Client: The target is a bacterial SnoaL-like polyketide cyclase: MSAFQNATEFFHACESGRGWEACRGFAEHDAGFDSQATALTDISTLEAYTHWMHDIIHGPLSGSQYELNEATYDNENNTAIFFGTFFGVHSGEGGPIAPTGKKCASHYVYVMRLSDEGKITHMTKIWNDGWALAELGWV

The starting nanobody is: DVQLQASGGGSVQAGGSLRLSCVASQNLSIDFSLGWYRQVPGSQRERVALIMGTYTEYAGSVEGRFTISRDNAKNSIYLQMNNLKPEDSAVYYCRAFFLEEYWGQGTQVTVSS

Predicted structure:
Amino acid sequence: MSAFQNATEFFHACESGRGWEACRGFAEHDAGFDSQATALTDISTLEAYTHWMHDIIHGPLSGSQYELNEATYDNENNTAIFFGTFFGVHSGEGGPIAPTGKKCASHYVYVMRLSDEGKITHMTKIWNDGWALAELGWV
Amino acid sequence: DVQLQASGGGSVQAGGSLRLSCVASQNLSIDFSLGWYRQVPGSQRERVALIMGTYTEYAGSVEGRFTISRDNAKNSIYLQMNNLKPEDSAVYYCRAFFLEEYWGQGTQVTVSS
Repeated sequence: MSAFQNATEFFHACESGRGWEACRGFAEHDAGFDSQATALTDISTLEAYTHWMHDIIHGPLSGSQYELNEATYDNENNTAIFFGTFFGVHSGEGGPIAPTGKKCASHYVYVMRLSDEGKITHMTKIWNDGWALAELGWV
Repeated sequence: DVQLQASGGGSVQAGGSLRLSCVASQNLSIDFSLGWYRQVPGSQRERVALIMGTYTEYAGSVEGRFTISRDNAKNSIYLQMNNLKPEDSAVYYCRAFFLEEYWGQGTQVTVSS
């Protein structure tokens, strides 16, 4: 499986909210994570991020969906870039307020670095969390 | 606004155990990252343990000895500290974070040789 195919499989497993157990085969055990989004301040590993995605999708944003808008791979730097849209719906419990039924279509970018063996070593998320949370009424 | 009350600190001999508690003034949603930090005079606070939903992380120096947990019905987070060492002596602070951080007032842990 090519590095790009491996990264793409990770993307779908992660965005479907299947958690680390479904994602870990595509990544190094200690793969890193970072984002400038304030909502993700305490998340520093890819494992933690996949747990966060799982919890959000199976809790307050249950019934949400996603779309992969664009994807590309830089062979020279072993880097995959995904532009996605998350269609969030506040239909579940566990969020900062009771379910409101509000929706958001939140754009984001994942930048994934891969090893020569095609495993993710680091992911950066570019995301306007302030906008997304405001659309959901959480801020 | 979230207010946090930490308790359970004290003095113990090396090898002993303590359990810290932190009670929040309101429900903490799964959006909150919750943690315990510690600080010795003259140093920065260091994160000791983190819990987000059911996911946990620990500082390497305490892994296998400390356990963070939460009880949503009681708006509480806990730190079970086993096999304590003198280097674990510090003021321990609970923290809750969702876009803003909220801190408890700290509780002193002192571990003697």

Consultant: Every structure here is computed, and every verdict on binding is a prediction from the modeled interface, not a measurement.

Client: Numbering each chain sequentially, how does the nanobody rank with Y to F at position 55, F to H at 97 and F to E at 98?

Consultant: Far below the starting design in predicted binding. Originally, Y55 in CDR2 rests against the target's helical E47, A48 and H51, while CDR3's F97 and F98 meet target T41 and P96. The variant has no reliable placement, so its contacts are unknown. The starting design remains the parent, our best so far.

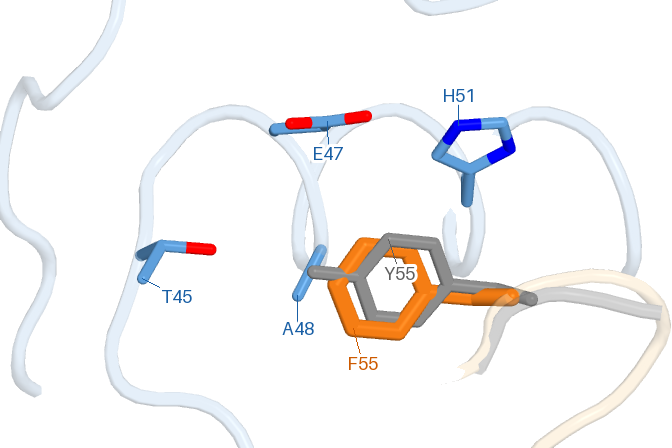
Y to F at position 55 overlaid on the parent's pose, with the old side chain gray, the new orange, and target T45, E47, A48 and H51 blue. Only one of the repeated predictions is pictured each time, with dashes for its possible hydrogen bonds; the text counts only contacts that most of the models share.

Client: Does S to G at position 33, with Y to E at 55 and F to Y at 97, retain less affinity?

Consultant: Yes, far less is predicted, with no dependable pose. CDR1's S33 hydrogen-bonds to target D42, which a glycine has no side chain to do. Glutamate at 55 might also repel target E47.

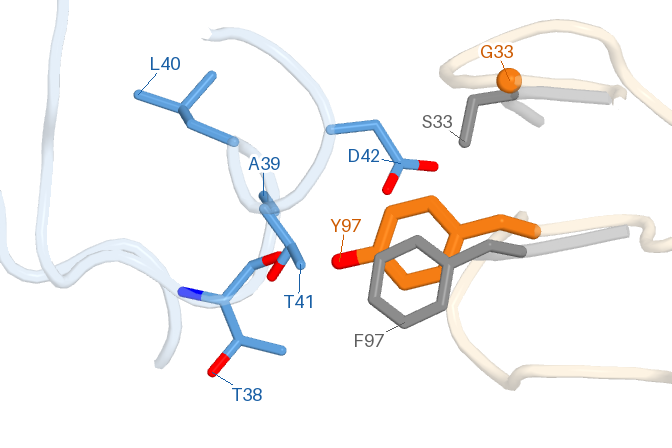
F to Y at position 97 and S to G at 33, overlaid on the parent's pose near target T41 and D42.

Client: Which direction does binding move with Y to G at position 55, F to Y at 97 and F to M at 98?

Consultant: Sharply downward in the prediction, and the placement is uncertain. Stripping the ring that covers the target's helix is a plausible cause, though both CDR3 contacts change too.

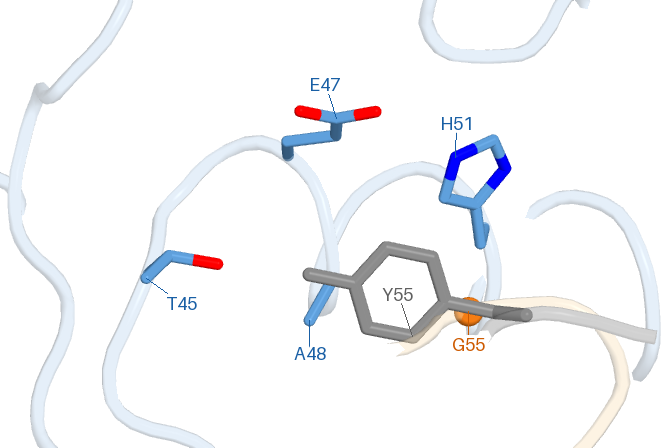
Y to G at position 55, near target E47, A48 and H51.

Client: So if I introduce T to S at position 54 and F to W at 98, does binding go down?

Consultant: No, it is predicted to go up. In CDR2, T54 only grazes target D55, whereas S54 hydrogen-bonds to it, with a backbone bond as well. The larger W98 keeps target P96 and reaches W138 and V139, probably burying more nonpolar surface. Either could contribute, and both enter the new parent.

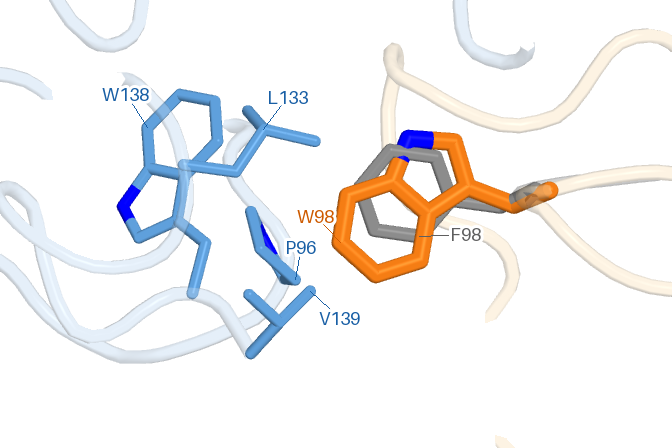
F to W at position 98, near target P96, L133, W138 and V139.

Client: Would E to S at position 57 with L to Y at 99 outcompete the parent?

Consultant: No, it is expected to lose heavily. The parent's L99 nestles against target T38, A39 and L133, and E57 just brushes target S44. The variant docks differently, with Y99 by target F87, G88 and K103, and S57 bonded to target E70. Tyrosine may be too bulky for leucine's spot.

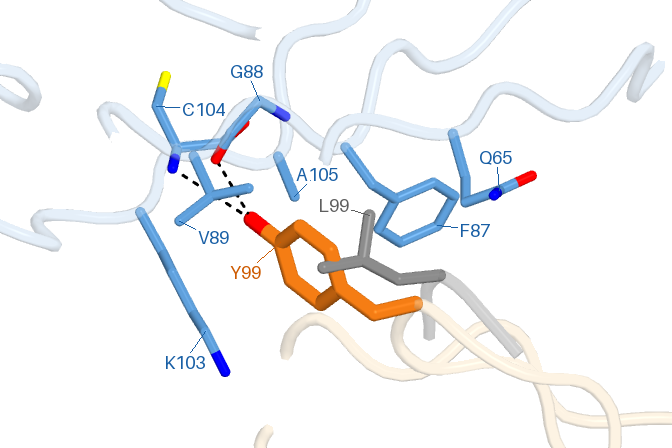
L to Y at position 99 near target F87, G88 and K103, with the parent laid onto the variant's pose.

Client: With S to K at position 33 and S to T at 54, would the nanobody lose grip?

Consultant: Yes, its modeled grip loosens greatly. Lysine might seem a natural partner for target D42, but it reaches target T41 and the A39 backbone instead. T54 gives up serine's bonds to target D55. Those losses apparently outweigh new packing by the binder's M52 on target A48 and W52.

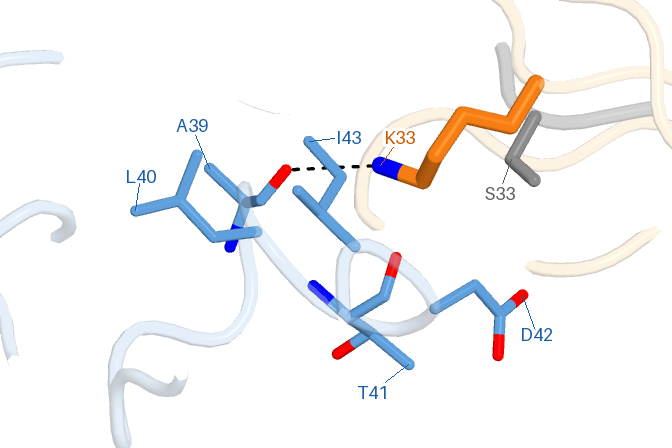
S to K at position 33, near target A39, T41 and D42.

Client: How should I rank I to Y at position 30, S to K at 54 and W to F at 98?

Consultant: Far below the parent, by prediction, without a trustworthy pose. CDR1's I30 lies against target D55, P60 and G94, where a ring may fit poorly. The variant also gives up the serine hydroxyl and tryptophan's reach, so blame cannot be divided.

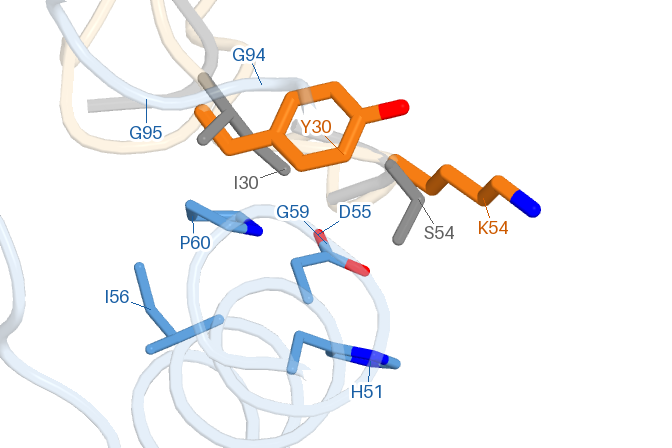
I to Y at position 30 and S to K at 54, near target D55, P60 and G94.

Client: Does G to I at position 53, with S to A at 54 and E to L at 57, retain less affinity?

Consultant: Yes, much less is expected, and no clear pose emerges. The parent's G53 and E57 hardly reach the target, but S54 bonds to target D55, so losing its hydroxyl is a reasonable suspect.

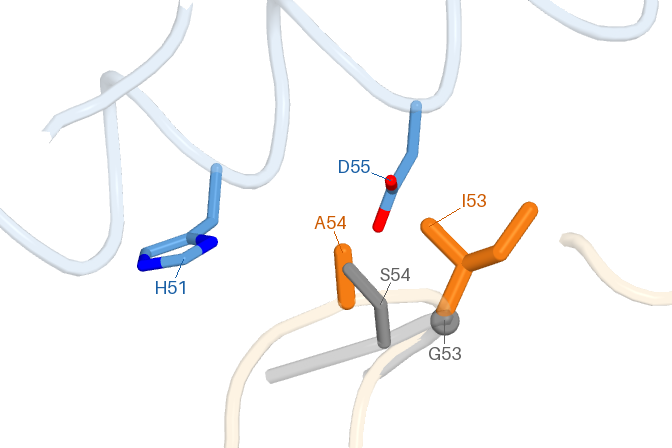
S to A at position 54 and G to I at 53, overlaid on the parent's pose near target H51 and D55.

Client: Which way does binding move with S to K at position 54 and Y to F at 55?

Consultant: Steeply downward, as predicted, with the docking unresolved. Both substitutions remove hydroxyls facing the target's helix. A positive charge apparently cannot rescue this pair, despite the acidic target D55 nearby.

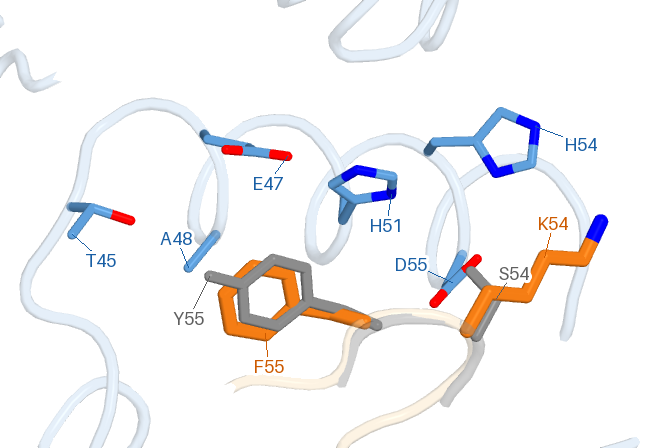
Y to F at position 55 and S to K at 54, overlaid on the parent's pose near target E47, H51 and D55.

Client: If I introduce I to D at position 30 and F to T at 97, does binding go down?

Consultant: Yes, predicted binding drops a long way. D30 keeps the backbone bond to target G94 but loses isoleucine's packing, and may repel target D55. T97 loses target T41 and only skims D42. W98 gains target A39, seemingly too little to compensate.

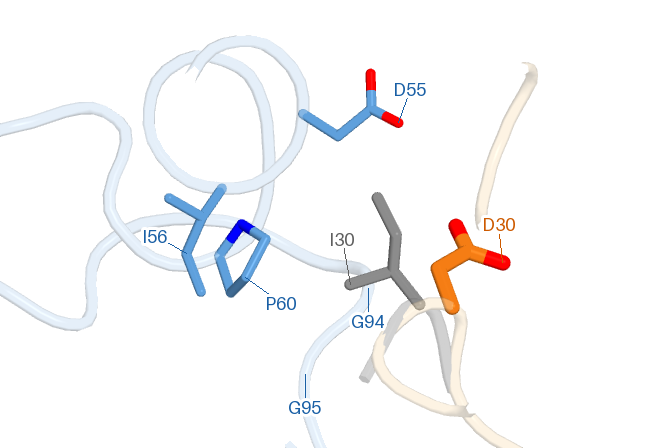
I to D at position 30, near target D55, P60 and G94.

Client: Would M to F at position 52, S to R at 54 and R to Y at 95 outcompete the parent?

Consultant: No, it should lose badly according to the model, which cannot place it reliably. In the parent, CDR3's R95 forms a salt bridge with target D42, which tyrosine cannot replace. Bulkier side chains also replace M52, against target I43, and S54.

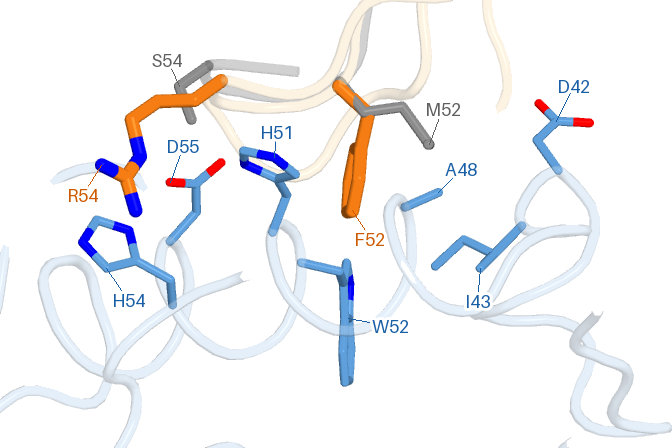
M to F at position 52 and S to R at 54, overlaid on the parent's pose near target I43, H51 and D55.

Client: Would I to Q at position 30, Y to A at 55 and F to T at 97 loosen the grip?

Consultant: Yes, the computed grip is far looser, and the pose is uncertain. Each substitution makes a packing side chain smaller or more polar, plausibly weakening contact with target P60, the E47 to H51 stretch and T41 together.

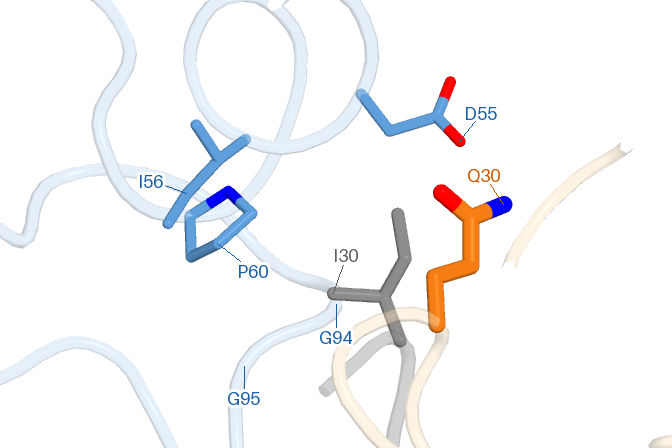
I to Q at position 30, near target D55, P60 and G94.

Client: How does D to L at position 31, with M to L at 52 and F to G at 97, rank?

Consultant: Above the parent in predicted binding. D31 meets target W138, while L31 covers P96 too, a nonpolar patch that probably suits leucine better. L52 keeps target I43, and S54 gains a hydrogen bond to target H51. G97 gives up target T41, so that ring seems dispensable here. No substitution earns sole credit, and all three join the parent.

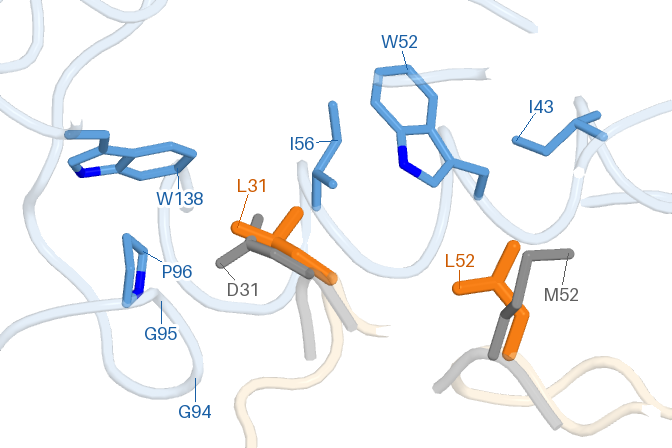
D to L at position 31 and M to L at 52, near target I43, P96 and W138.

Client: Does S to G at position 29 with L to A at 31 retain less affinity?

Consultant: Yes, far less in the model. G29 scarcely meets target G95, where serine packs, and A31 falls short of target P96 and W138. S54's bond to target H51 also disappears. CDR1 seems to need enough bulk to reach these loops.

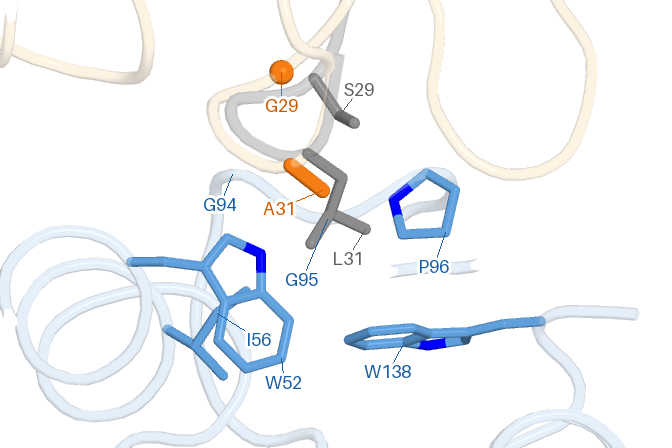
L to A at position 31 and S to G at 29, near target G95, P96 and W138.

Client: Where does binding move with S to Y at position 29 and G to I at 53?

Consultant: Downward, in the prediction. Y29 adds target P96 to its G95 contact, and I53 presses on target D55. But L31 trades target P96 for I56, and S54 loses its H51 bond and its backbone bond to D55. The added bulk appears to displace useful contacts.

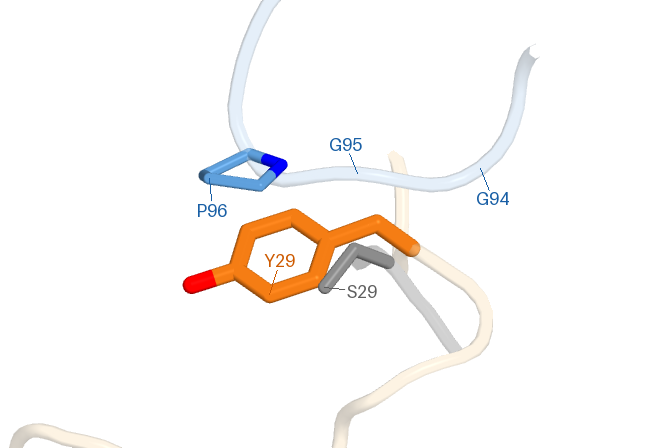
S to Y at position 29, near target G94, G95 and P96.

Client: If I introduce L to D at position 31 and S to T at 54, does binding drop?

Consultant: Yes, a large drop is predicted. Neither restored residue holds a steady contact, forfeiting target P96 and W138 at one site and H51 and D55 at the other. The pose shifts, and the binder's S29 and I30 lose packing too. New bonds from framework R47 to target D42 and S44 apparently cannot compensate.

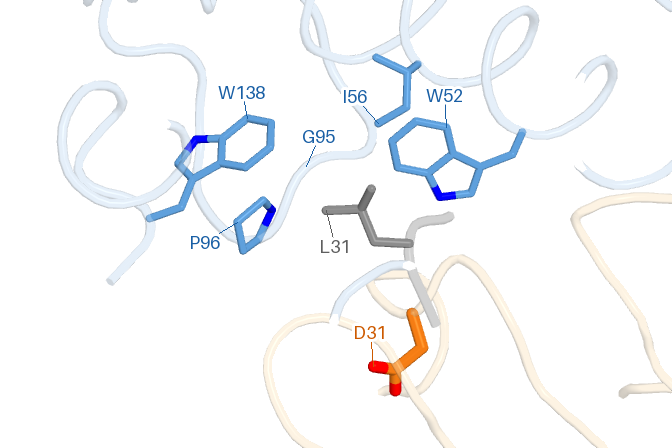
L to D at position 31, near target P96 and W138.

Client: Would S to H at position 33 with Y to F at 55 outcompete the parent?

Consultant: No, it is predicted to lose by a wide margin. H33 still bonds to target D42 and adds L40. F55 keeps the ring's packing but loses the hydrogen bond that Y55 makes to target T45 in this parent, and S54 loses target H51. Those bonds may matter, though the contacts only partly explain so large a fall.

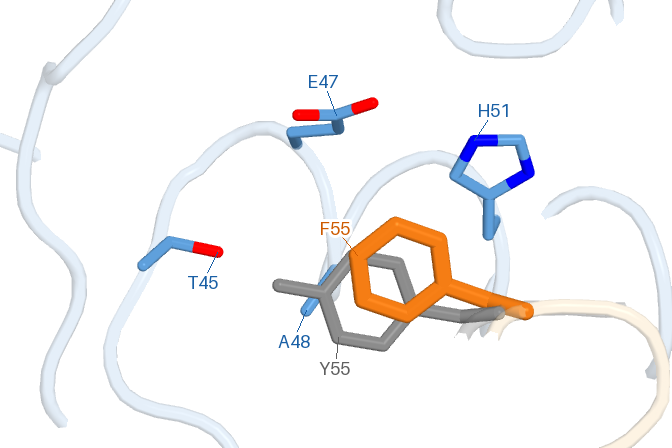
Y to F at position 55, near target T45, E47, A48 and H51.

Client: Would L to F at position 31, L to Y at 52 and Y to S at 55 cost it grip?

Consultant: Yes, its predicted grip loosens markedly. F31 touches more of the target, adding W52, I56 and P60. However, Y52 leaves target I43 for A48, and S55 loses both the T45 bond and the helix packing. The CDR2 losses probably dominate, so F31's own effect is unknown.

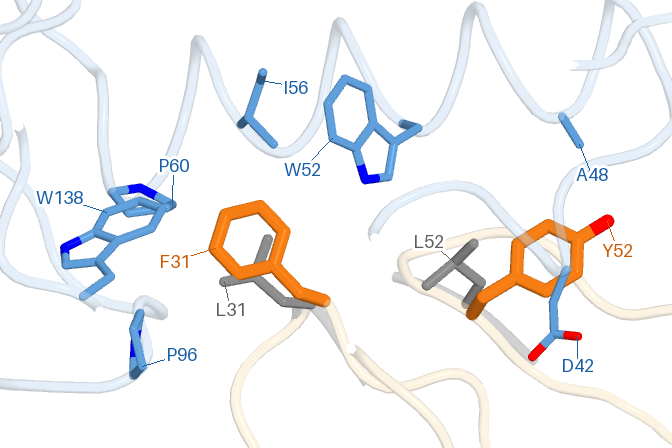
L to F at position 31 and L to Y at 52, near target A48, W52, P96 and W138.

Client: Which design is best overall?

Consultant: The parent from step 13, with a confidently modeled interface and predicted binding far above the start. It carries D to L at position 31, M to L at 52, T to S at 54, F to G at 97 and F to W at 98: DVQLQASGGGSVQAGGSLRLSCVASQNLSILFSLGWYRQVPGSQRERVALILGSYTEYAGSVEGRFTISRDNAKNSIYLQMNNLKPEDSAVYYCRAGWLEEYWGQGTQVTVSS

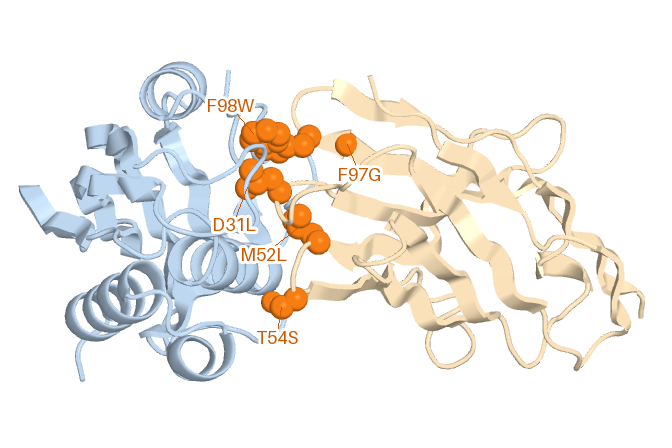
The final complex, with the target pale blue, the binder pale orange and side chains differing from the start as orange spheres.

Client: What does this target want from a binder?

Consultant: The predictions favor nonpolar packing alongside well-placed polar bonds. Binder L31 and W98 cover target P96 and W138, with W98 also reaching L133. Aliphatic I30, L52 and L99 meet target P60, I43 and the T38, A39 and L133 patch, respectively.

Small hydroxyl side chains suit position 33, bonding to target D42, and position 54, bonding to target H51 and D55. Binder R95 supplies the salt bridge to D42, and Y55 offers a ring for the helix and a hydroxyl for target T45.

The predictions disfavor polar replacements at 30, aspartate or alanine at 31, and extra bulk at 33, 53, 54 or 99. Every variant replacing Y55 also fares far worse in the models. Since these substitutions all come in combinations, each preference is an inference, and added contacts are no guarantee of better predicted binding when existing ones are lost.